# Fitting an antibody to the strands of a CARDB domain protein

A surface built largely of β-strands poses a mixed chemical problem. Nonpolar side chains that favor burial lie among charged and polar groups, which need new partners when water is displaced. Here that surface belongs to a CARDB domain-containing protein from Streptomyces carminius, and the binder is an antibody Fv. All structures and binding effects below are computed predictions, not measurements.

Target sequence: MWVSVEVTNQGGESASYEIEIRVTGPEGFNATVRATTNVLAPGEQASQAHTAMDMSGAPVPERAEVSIVSVTRAPS

Starting heavy and light chains: VH: EVQLVQSGPEVKKPGASIKVSCRASGYTSKYAPVTWVRQAPGQGLEWMGWIDTYEGKANSAQKFQGRVTMTTDTSTSTAYMEVRSLRSDDTAVYYCARLDQIIDPDTNPYYWGQGTLVTVSS VL: DIVMTQSPLSLPVTLGQPASISCRSSRGLPDTNGYIGLNWFQQRPGQSPRRLIHNVSNRDSGVPDRFSGSGSRTDFTLKISRVEAEDVGVYYCMQMQHFPPTFGQGTKVEIK

The two are predicted to dock like this:
């Protein structure tokens, strides 16, 4: 399952970002995607796509829910 | 540039264990799962299992459950895969790989380790 | 487990000619939110595998445009429009839509 992530550094310092994303579906599908960016200059944007796969082996749904669990910013 | 560097080749007797290491260098993402794949001589690729390097959660193909343990050490960016109770048909090249990231090669490229030959012979 | 069946298993080709490799899954690989976990890998002689194609038809960065993928549900195809000497090796499809991920048997491409 694809998870598309877009990150924009809206701060005044260069920073990298770590985003934790939960993907859930019926029949127990539950996957965590952790996306990290390179250092982004102020105003710079990164776009990524990740594969979400349930580590427990639950069936892959036709539709899944995607939610952001956390965003961590590391200034540099 | 990111590299996955695996431990060197080993020769083992039946009944022994092997622990293969896979260290990420040049890139420090601790969040991509590490996948383990093996290839017996002259044969195709066989998926063994994978481990989430953040939480250390792992799963494996049913044929390996009970014999294979996968772990990580995030302080050294190293994943480990151990096969216990080795048999001669476990002779293979064992690969680690990061196969889960797709679209931003400049930020998160996908790599295979160089492979580790494990020979099991009496 | 899902069985991935490749055809042919051996594919001798003339330089400059097209090549086509089929991969069939024992169960349908449904599209989930725009994703089908069907990938293609190349393994050159003496080297580790590398991914060529993900999500059925998406070329990985640095993969020449002579490689293309297509298909849906159970039937998938990798095509090389004009085979070059560097394309010699074994090609594998892999599904990762359903646990556990599984590889096809491989197709050995050789120059005749």
């Amino acid at each position: 399952m694809w998870v598309s992530v877009e990150v924009t550094n809206q701060g005044g310092e260069s920073a990298s970002y770590e985003i934790e994303i939960r993907v859930t579906g019926p029949e127990g599908f539950n996957a965590t995607v952790r996306a990290t960016t390179n250092v982004l200059a102020p105003g710079e944007q990164a776009s990524q796509a990740h594969t979400a796969m349930d580590m427990s082996g639950a069936p892959v749904p036709e539709r899944a829910e995607v939610s952001i669990v956390s965003v961590t910013r590391a200034p540099s | 540039e990111v590299q996955l560097v695996q431990s060197g080749p080993e020769v083992k007797k039946p009944g022994a264990s092997i622990k293969v290491s896979c260290r990420a260098s040049g890139y420090t993402s601790k969040y991509a799962p590490v996948t383990w794949v093996r290839q017996a001589p002259g044969q195709g690729l066989e998926w063994m299992g994978w481990i989430d390097t953040y939480e250390g959660k792992a799963n494996s193909a049913q044929k390996f459950q009970g014999r294979v343990t996968m772990t990580t050490d995030t302080s050294t960016s190293t994943a480990y895969m151990e096969v216990r109770s080795l048999r001669s048909d476990d002779t293979a090249v064992y690969y680690c790989a990061r196969l889960d990231q797709i679209i931003d090669p400049d930020t998160n490229p996908y790599y295979w380790g160089q492979g580790t030959l494990v020979t099991v012979s009496s | 487990d899902i069985v991935m069946t490749q055809s042919p298993l051996s594919l001798p080709v003339t330089l400059g000619q097209p090549a086509s490799i089929s991969c069939r899954s024992s169960r349908g690989l449904p599209d989930t939110n725009g994703y089908i976990g069907l990938n293609w890998f190349q393994q050159r002689p003496g080297q580790s595998p590398r991914r060529l194609i993900h999500n059925v038809s998406n070329r990985d960065s640095g993969v020449p445009d002579r490689f293309s993928g297509s298909g849906s549900r159970t039937d998938f195809t990798l095509k090389i429009s004009r085979v070059e000497a560097e394309d010699v090796g074994v090609y594998y499809c892999m599904q990762m839509q359903h646990f556990p991920p599984t590889f096809g048997q491989g197709t050995k491409v050789e120059i005749k």

Antibody residues are labelled heavy or light and numbered sequentially along each chain. Each variant is made from, and compared with, the parent sequence, meaning the best design so far.

## 1. Heavy D100R

Heavy D100R, in CDR-H3, underperforms in silico. The parent's aspartate forms a backbone-to-backbone hydrogen bond with target T51. Arginine retains those backbone atoms, so its bulk or reversed charge may be responsible, but the variant has no reliable pose to inspect.

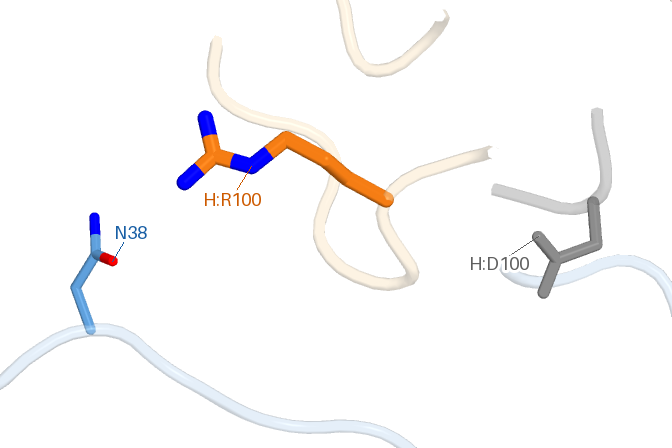
Heavy D100R laid onto the parent's pose near target N38, with the old side chain gray, the new one orange and target residues blue. In every panel, a dashed line is a polar contact in that particular model; the text follows the consensus of the predictions, so the two can differ.

## 2. Light Y35R

With light Y35R in CDR-L1, the design underperforms in silico. Tyrosine rests against target M1, W2 and T51, while the arginine variant's placement is uncertain. This largely nonpolar patch probably suits a ring better than a flexible cation.

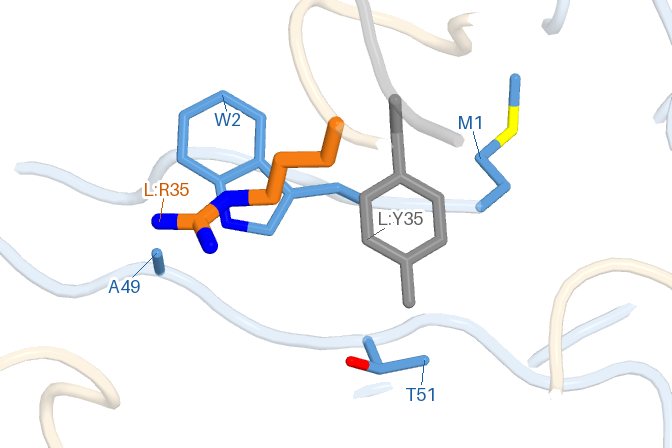
Light Y35R with target M1, W2, A49 and T51.

## 3. Heavy D100E and I102T

The CDR-H3 pair heavy D100E and I102T underperforms in silico. Glutamate lengthens the residue bonded to target T51, and threonine makes the one touching target W2 smaller and more polar. The resulting pose is uncertain, and either edit could be responsible.

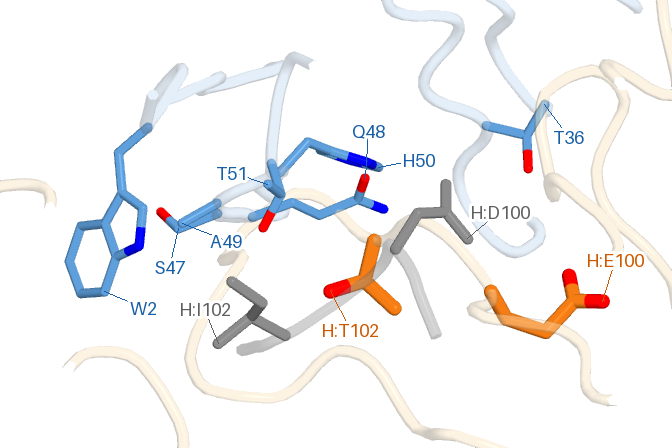
Heavy D100E and I102T laid onto the parent's pose near target W2, H50 and T51.

## 4. Heavy Y31K and light T32F

Combining heavy Y31K (CDR-H1) with light T32F (CDR-L1) gives a variant that underperforms in silico. Heavy Y31 hydrogen-bonds to target E18 and lies against E18, R34 and T36. Light T32 touches target M1 and V60 and hydrogen-bonds to the P61 backbone. The edits remove a ring at one site and a hydroxyl at the other, and no dependable pose emerges.

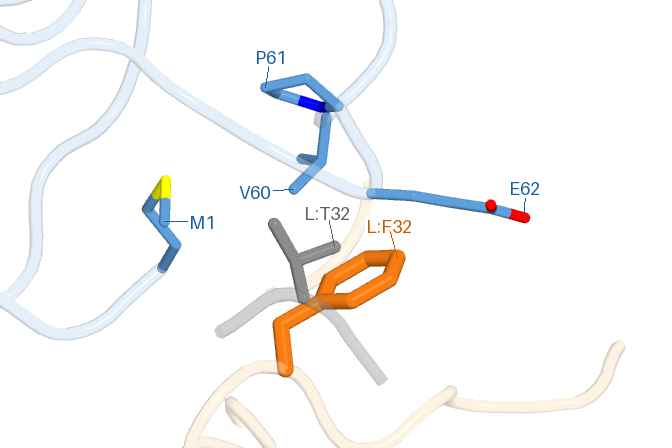
Light T32F with target M1, V60, P61 and E62.

## 5. Heavy D100Y and light N33P

Heavy D100Y with light N33P underperforms in silico by a wide margin. A bulky ring replaces the aspartate bonded to target T51, and proline constrains CDR-L1 where asparagine meets target M1. Either could distort a loop, though the model is too uncertain to tell.

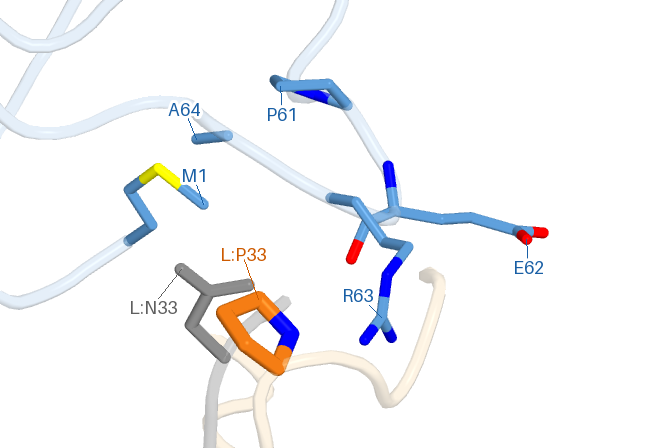
Light N33P with target M1 and P61 through A64.

## 6. Heavy Q101L and T107G

Heavy Q101L and T107G, both in CDR-H3, together underperform in silico. The parent's glutamine contacts target H50, and its threonine contacts target T37 and N38. Losing polar groups and loosening the loop with glycine may both matter, but the new contacts cannot be established.

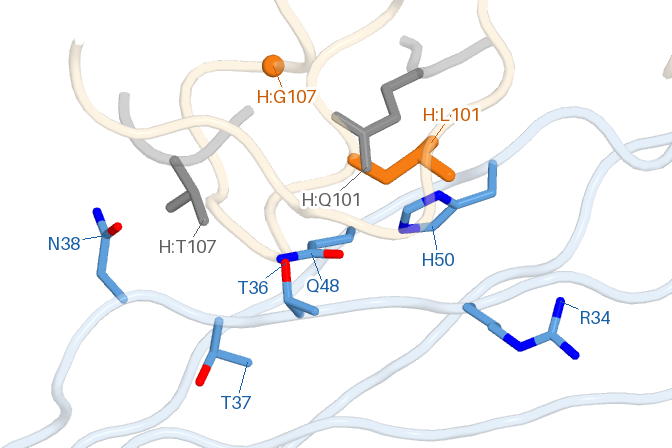
Heavy Q101L and T107G laid onto the parent's pose near target T37, N38 and H50.

## 7. Light T32S

Light T32S performs about level with the parent sequence in silico and is not kept. Serine preserves the hydrogen bond to the target P61 backbone but gives up packing against M1 and V60. Heavy D52 and K57 meanwhile reach target M55. Threonine's methyl group appears dispensable.

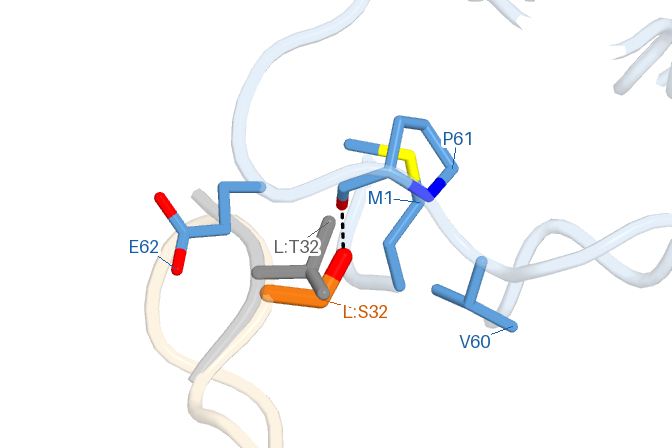
Light T32S with target M1, V60, P61 and E62.

## 8. Heavy S29Y and Y31R

The variant carrying heavy S29Y and Y31R in CDR-H1 underperforms in silico. Heavy S29 only grazes target T36, whereas heavy Y31 spans target E18, R34 and T36. Arginine could pair with E18 but might repel R34; without a trustworthy pose, this remains conjecture.

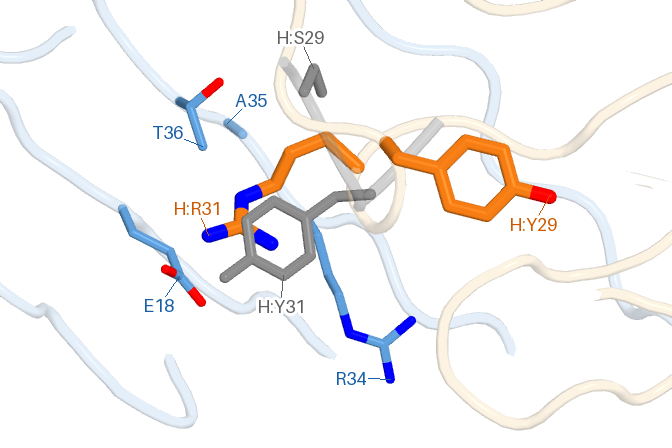
Heavy S29Y and Y31R with target E18, R34, A35 and T36.

## 9. Light T32N and N33Y

Light T32N plus N33Y underperforms heavily in silico. Both original residues touch target M1, and the threonine also bonds to the target P61 backbone. Larger side chains may crowd this stretch of CDR-L1, although their placement is unresolved.

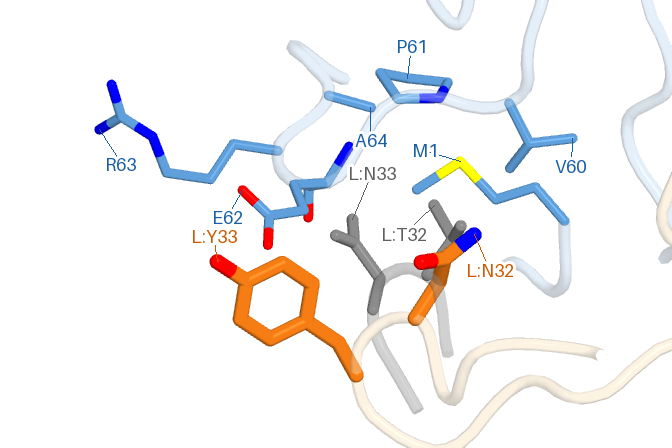
Light T32N and N33Y with target M1 and V60 through A64.

## 10. Heavy Y31F and D52N

When heavy Y31F accompanies heavy D52N in CDR-H2, the design underperforms in silico. Phenylalanine lacks the hydroxyl that bonds to target E18, and asparagine lacks the charge that forms a salt bridge with target R34. The pose is unreliable, and the two effects cannot be separated.

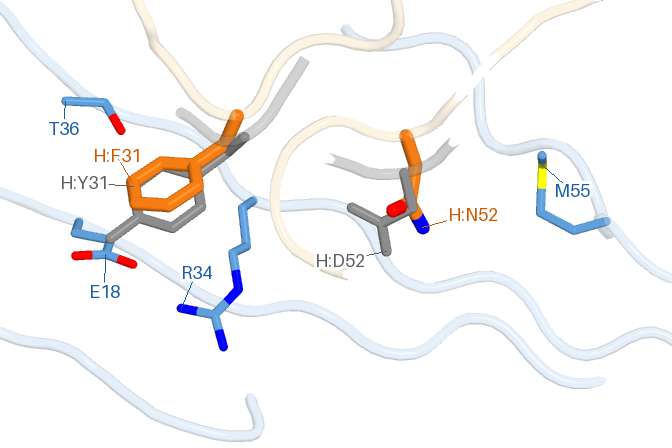
Heavy Y31F and D52N with target E18, R34, T36 and M55.

## 11. Heavy P33I

Heavy P33I, in CDR-H1, outperforms the parent sequence in silico and is carried forward. Proline makes no lasting target contact, while isoleucine settles against target M53, a plausible hydrophobic match.

The pose also shifts. Heavy K30 gains a salt bridge with target E18, heavy Y31 reaches target A35, and heavy N59 bonds to the target S56 backbone. Heavy D52 loses its bridge to target R34, but heavy E55 escapes the like charge of target E20. The benefit may therefore extend well beyond the edited residue.

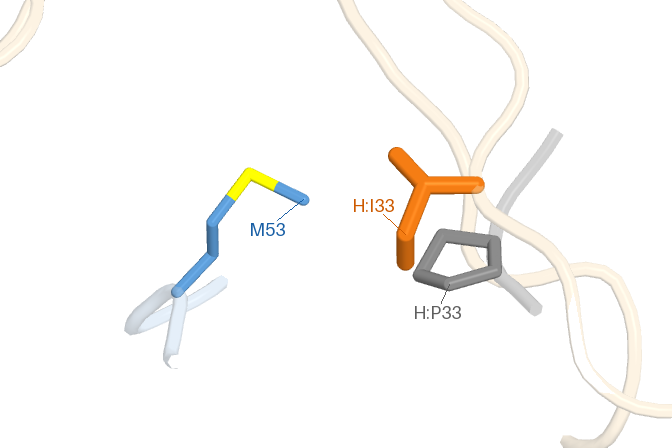
Heavy P33I with target M53.

## 12. Light T32S

On the new parent sequence, light T32S makes little difference in silico, so threonine stays. Packing against target M1, V60, P61 and E62 disappears, while the hydrogen bond to the P61 backbone survives. Again, the hydroxyl seems to matter more than the methyl.

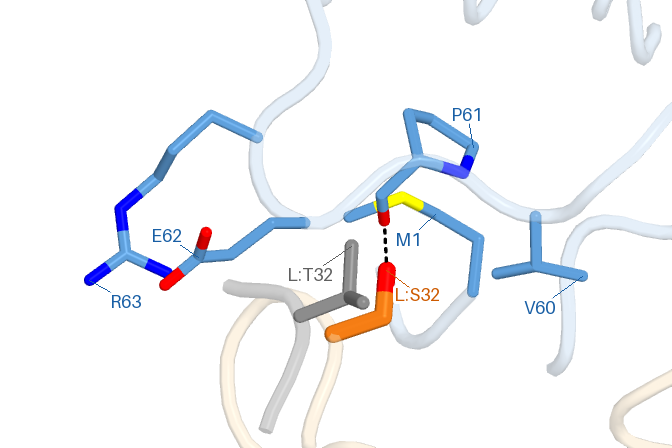
Light T32S with target M1 and V60 through R63.

## 13. Heavy I102H

Heavy I102H underperforms in silico. In the shifted pose, isoleucine merely brushes target T36, N38, Q48 and H50. Histidine packs against T36 and hydrogen-bonds to N38, but heavy Q101 loses its contact with target A35 and its backbone bond to T36. The local gain may cost more in the neighbor's fit than it returns.

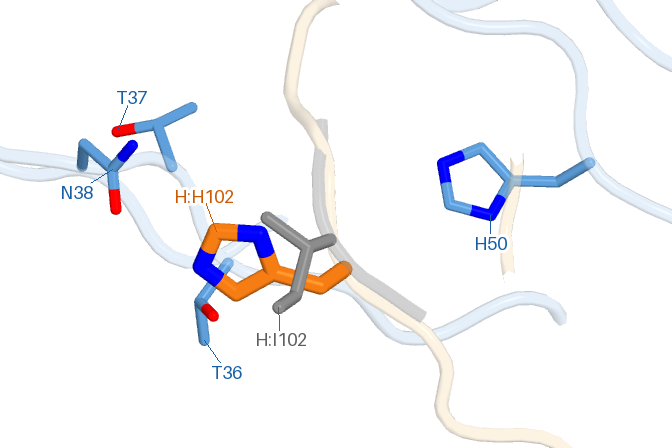
Heavy I102H with target T36, T37, N38 and H50.

## 14. Heavy Y31F and L99D

Heavy Y31F with L99D, in CDR-H3, outperforms in silico and becomes the parent sequence. Phenylalanine stays against target E18, R34 and A35, without the E18 hydrogen bond or the T36 contact. Leucine skims target T51, and aspartate finds no consistent partner. The heavy I102 backbone gains a bond to target H50, while heavy N59 loses its bond to target S56.

These contacts do not clearly explain the gain. Heavy Y31F also appears in variant 10, so its effect must be read alongside its partner edit and parent.

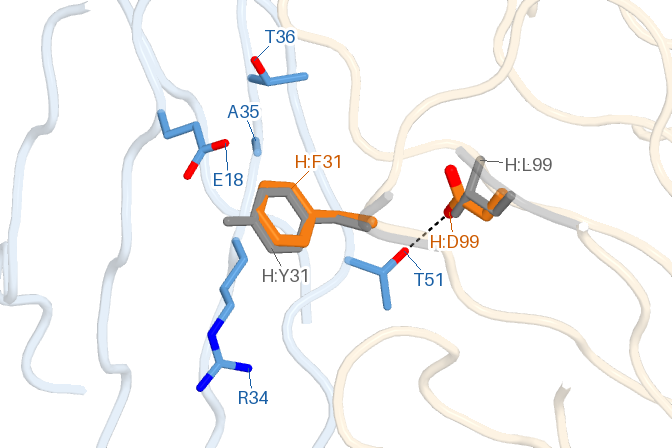
Heavy Y31F and L99D with target E18, R34, A35, T36 and T51.

## 15. Heavy N108T and light Y35W

Together, heavy N108T in CDR-H3 and light Y35W outperform the parent sequence in silico, and both are kept. Threonine makes glancing contact with target Q48, where asparagine has no steady partner. Tyrosine covers target M1 and W2, whereas tryptophan extends across W2, V3, S4 and A49.

Heavy D52 recovers its bridge to target R34, heavy I103 trades target I19 for H50, and light M96 forms a backbone bond with target M1. Light T32 and N33 release target V60 and M1, respectively. The broader ring is a plausible contributor, though neither edit is tested alone.

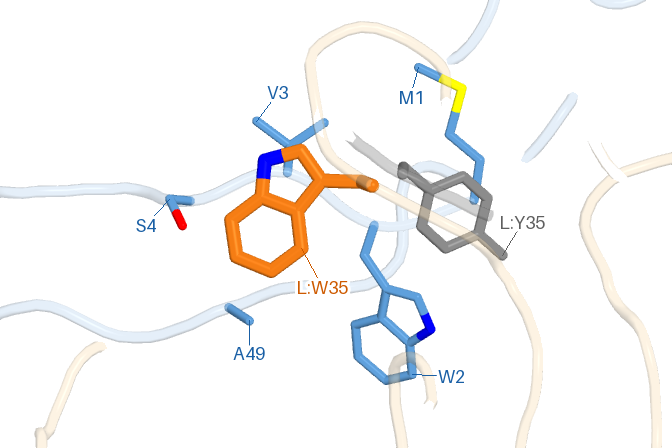
Light Y35W with target M1, W2, V3, S4 and A49.

## 16. Heavy F31V and light D31F

Heavy F31V paired with light D31F in CDR-L1 underperforms sharply in silico. The parent's heavy F31 covers target E18, R34, A35 and T36, while valine reaches only R34. Light position 31 just grazes target E62 either way. Despite some new packing elsewhere, the heavy D52 bridge to target R34 breaks and heavy K30 stops packing against target E18. Lost ring coverage is a likely factor.

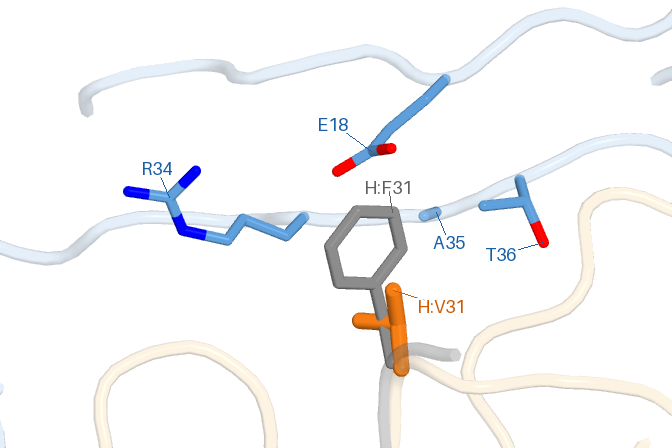
Heavy F31V with target E18, R34, A35 and T36.

## 17. Heavy F31H and light T32P

With heavy F31H and light T32P, the design greatly underperforms in silico. Histidine hydrogen-bonds to target E18 and still touches R34, but leaves A35 and T36. Proline packs against target M1, V60, R63 and A64 yet cannot donate threonine's bond to the P61 backbone. The heavy D52 bridge to target R34 also disappears. The added contacts apparently fail to offset these losses.

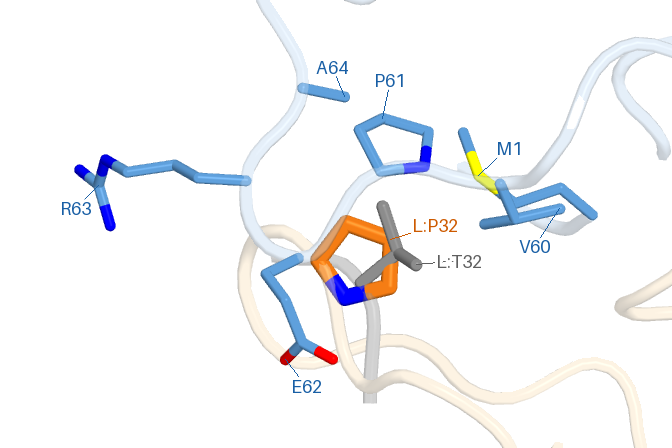
Light T32P with target M1 and V60 through A64.

## What the predictions favor

The best design is variant 15, carrying heavy Y31F, P33I, L99D and N108T with light Y35W. It far outperforms the starting design in silico, and its interface is predicted with confidence.

Final heavy and light chains: VH: EVQLVQSGPEVKKPGASIKVSCRASGYTSKFAIVTWVRQAPGQGLEWMGWIDTYEGKANSAQKFQGRVTMTTDTSTSTAYMEVRSLRSDDTAVYYCARDDQIIDPDTTPYYWGQGTLVTVSS VL: DIVMTQSPLSLPVTLGQPASISCRSSRGLPDTNGWIGLNWFQQRPGQSPRRLIHNVSNRDSGVPDRFSGSGSRTDFTLKISRVEAEDVGVYYCMQMQHFPPTFGQGTKVEIK

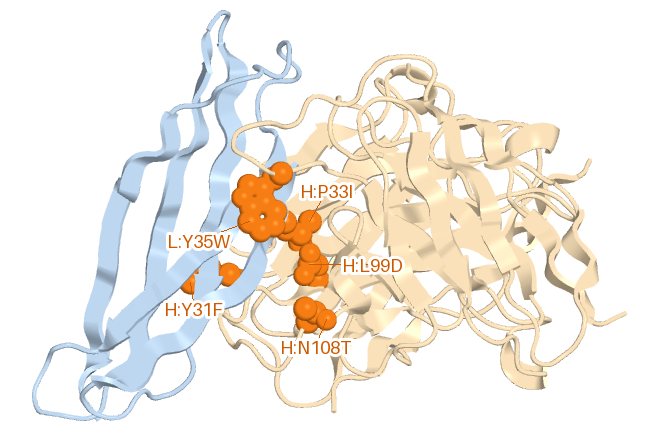
The final complex, with the target pale blue, the binder pale orange and side chains that differ from the start as orange spheres.

The predictions favor broad rings at heavy 31, over target E18 and R34 through T36, and at light 35, over target W2 through S4. Target M53 suits hydrophobic partners, here heavy I33 and W50. Charges are matched around them: heavy K30 pairs with target E18, and heavy D52 and E55 with target R34. Light 32 suits a small hydroxyl-bearing residue that can bond to the target P61 backbone.

CDR-H3 supplies polar groups and backbone pairing. In the final model, heavy D99 bonds to target T51, heavy Q101 and I103 pair with the target T36 backbone, and heavy I103 also packs against target V5, A35, A46 and H50.

The single edits argue against arginine at heavy 100 or light 35 and histidine at heavy 102. Less certainly, the paired edits discourage small or charged residues at heavy 31, neutralizing heavy D52, and proline or bulky rings at light 32 and 33.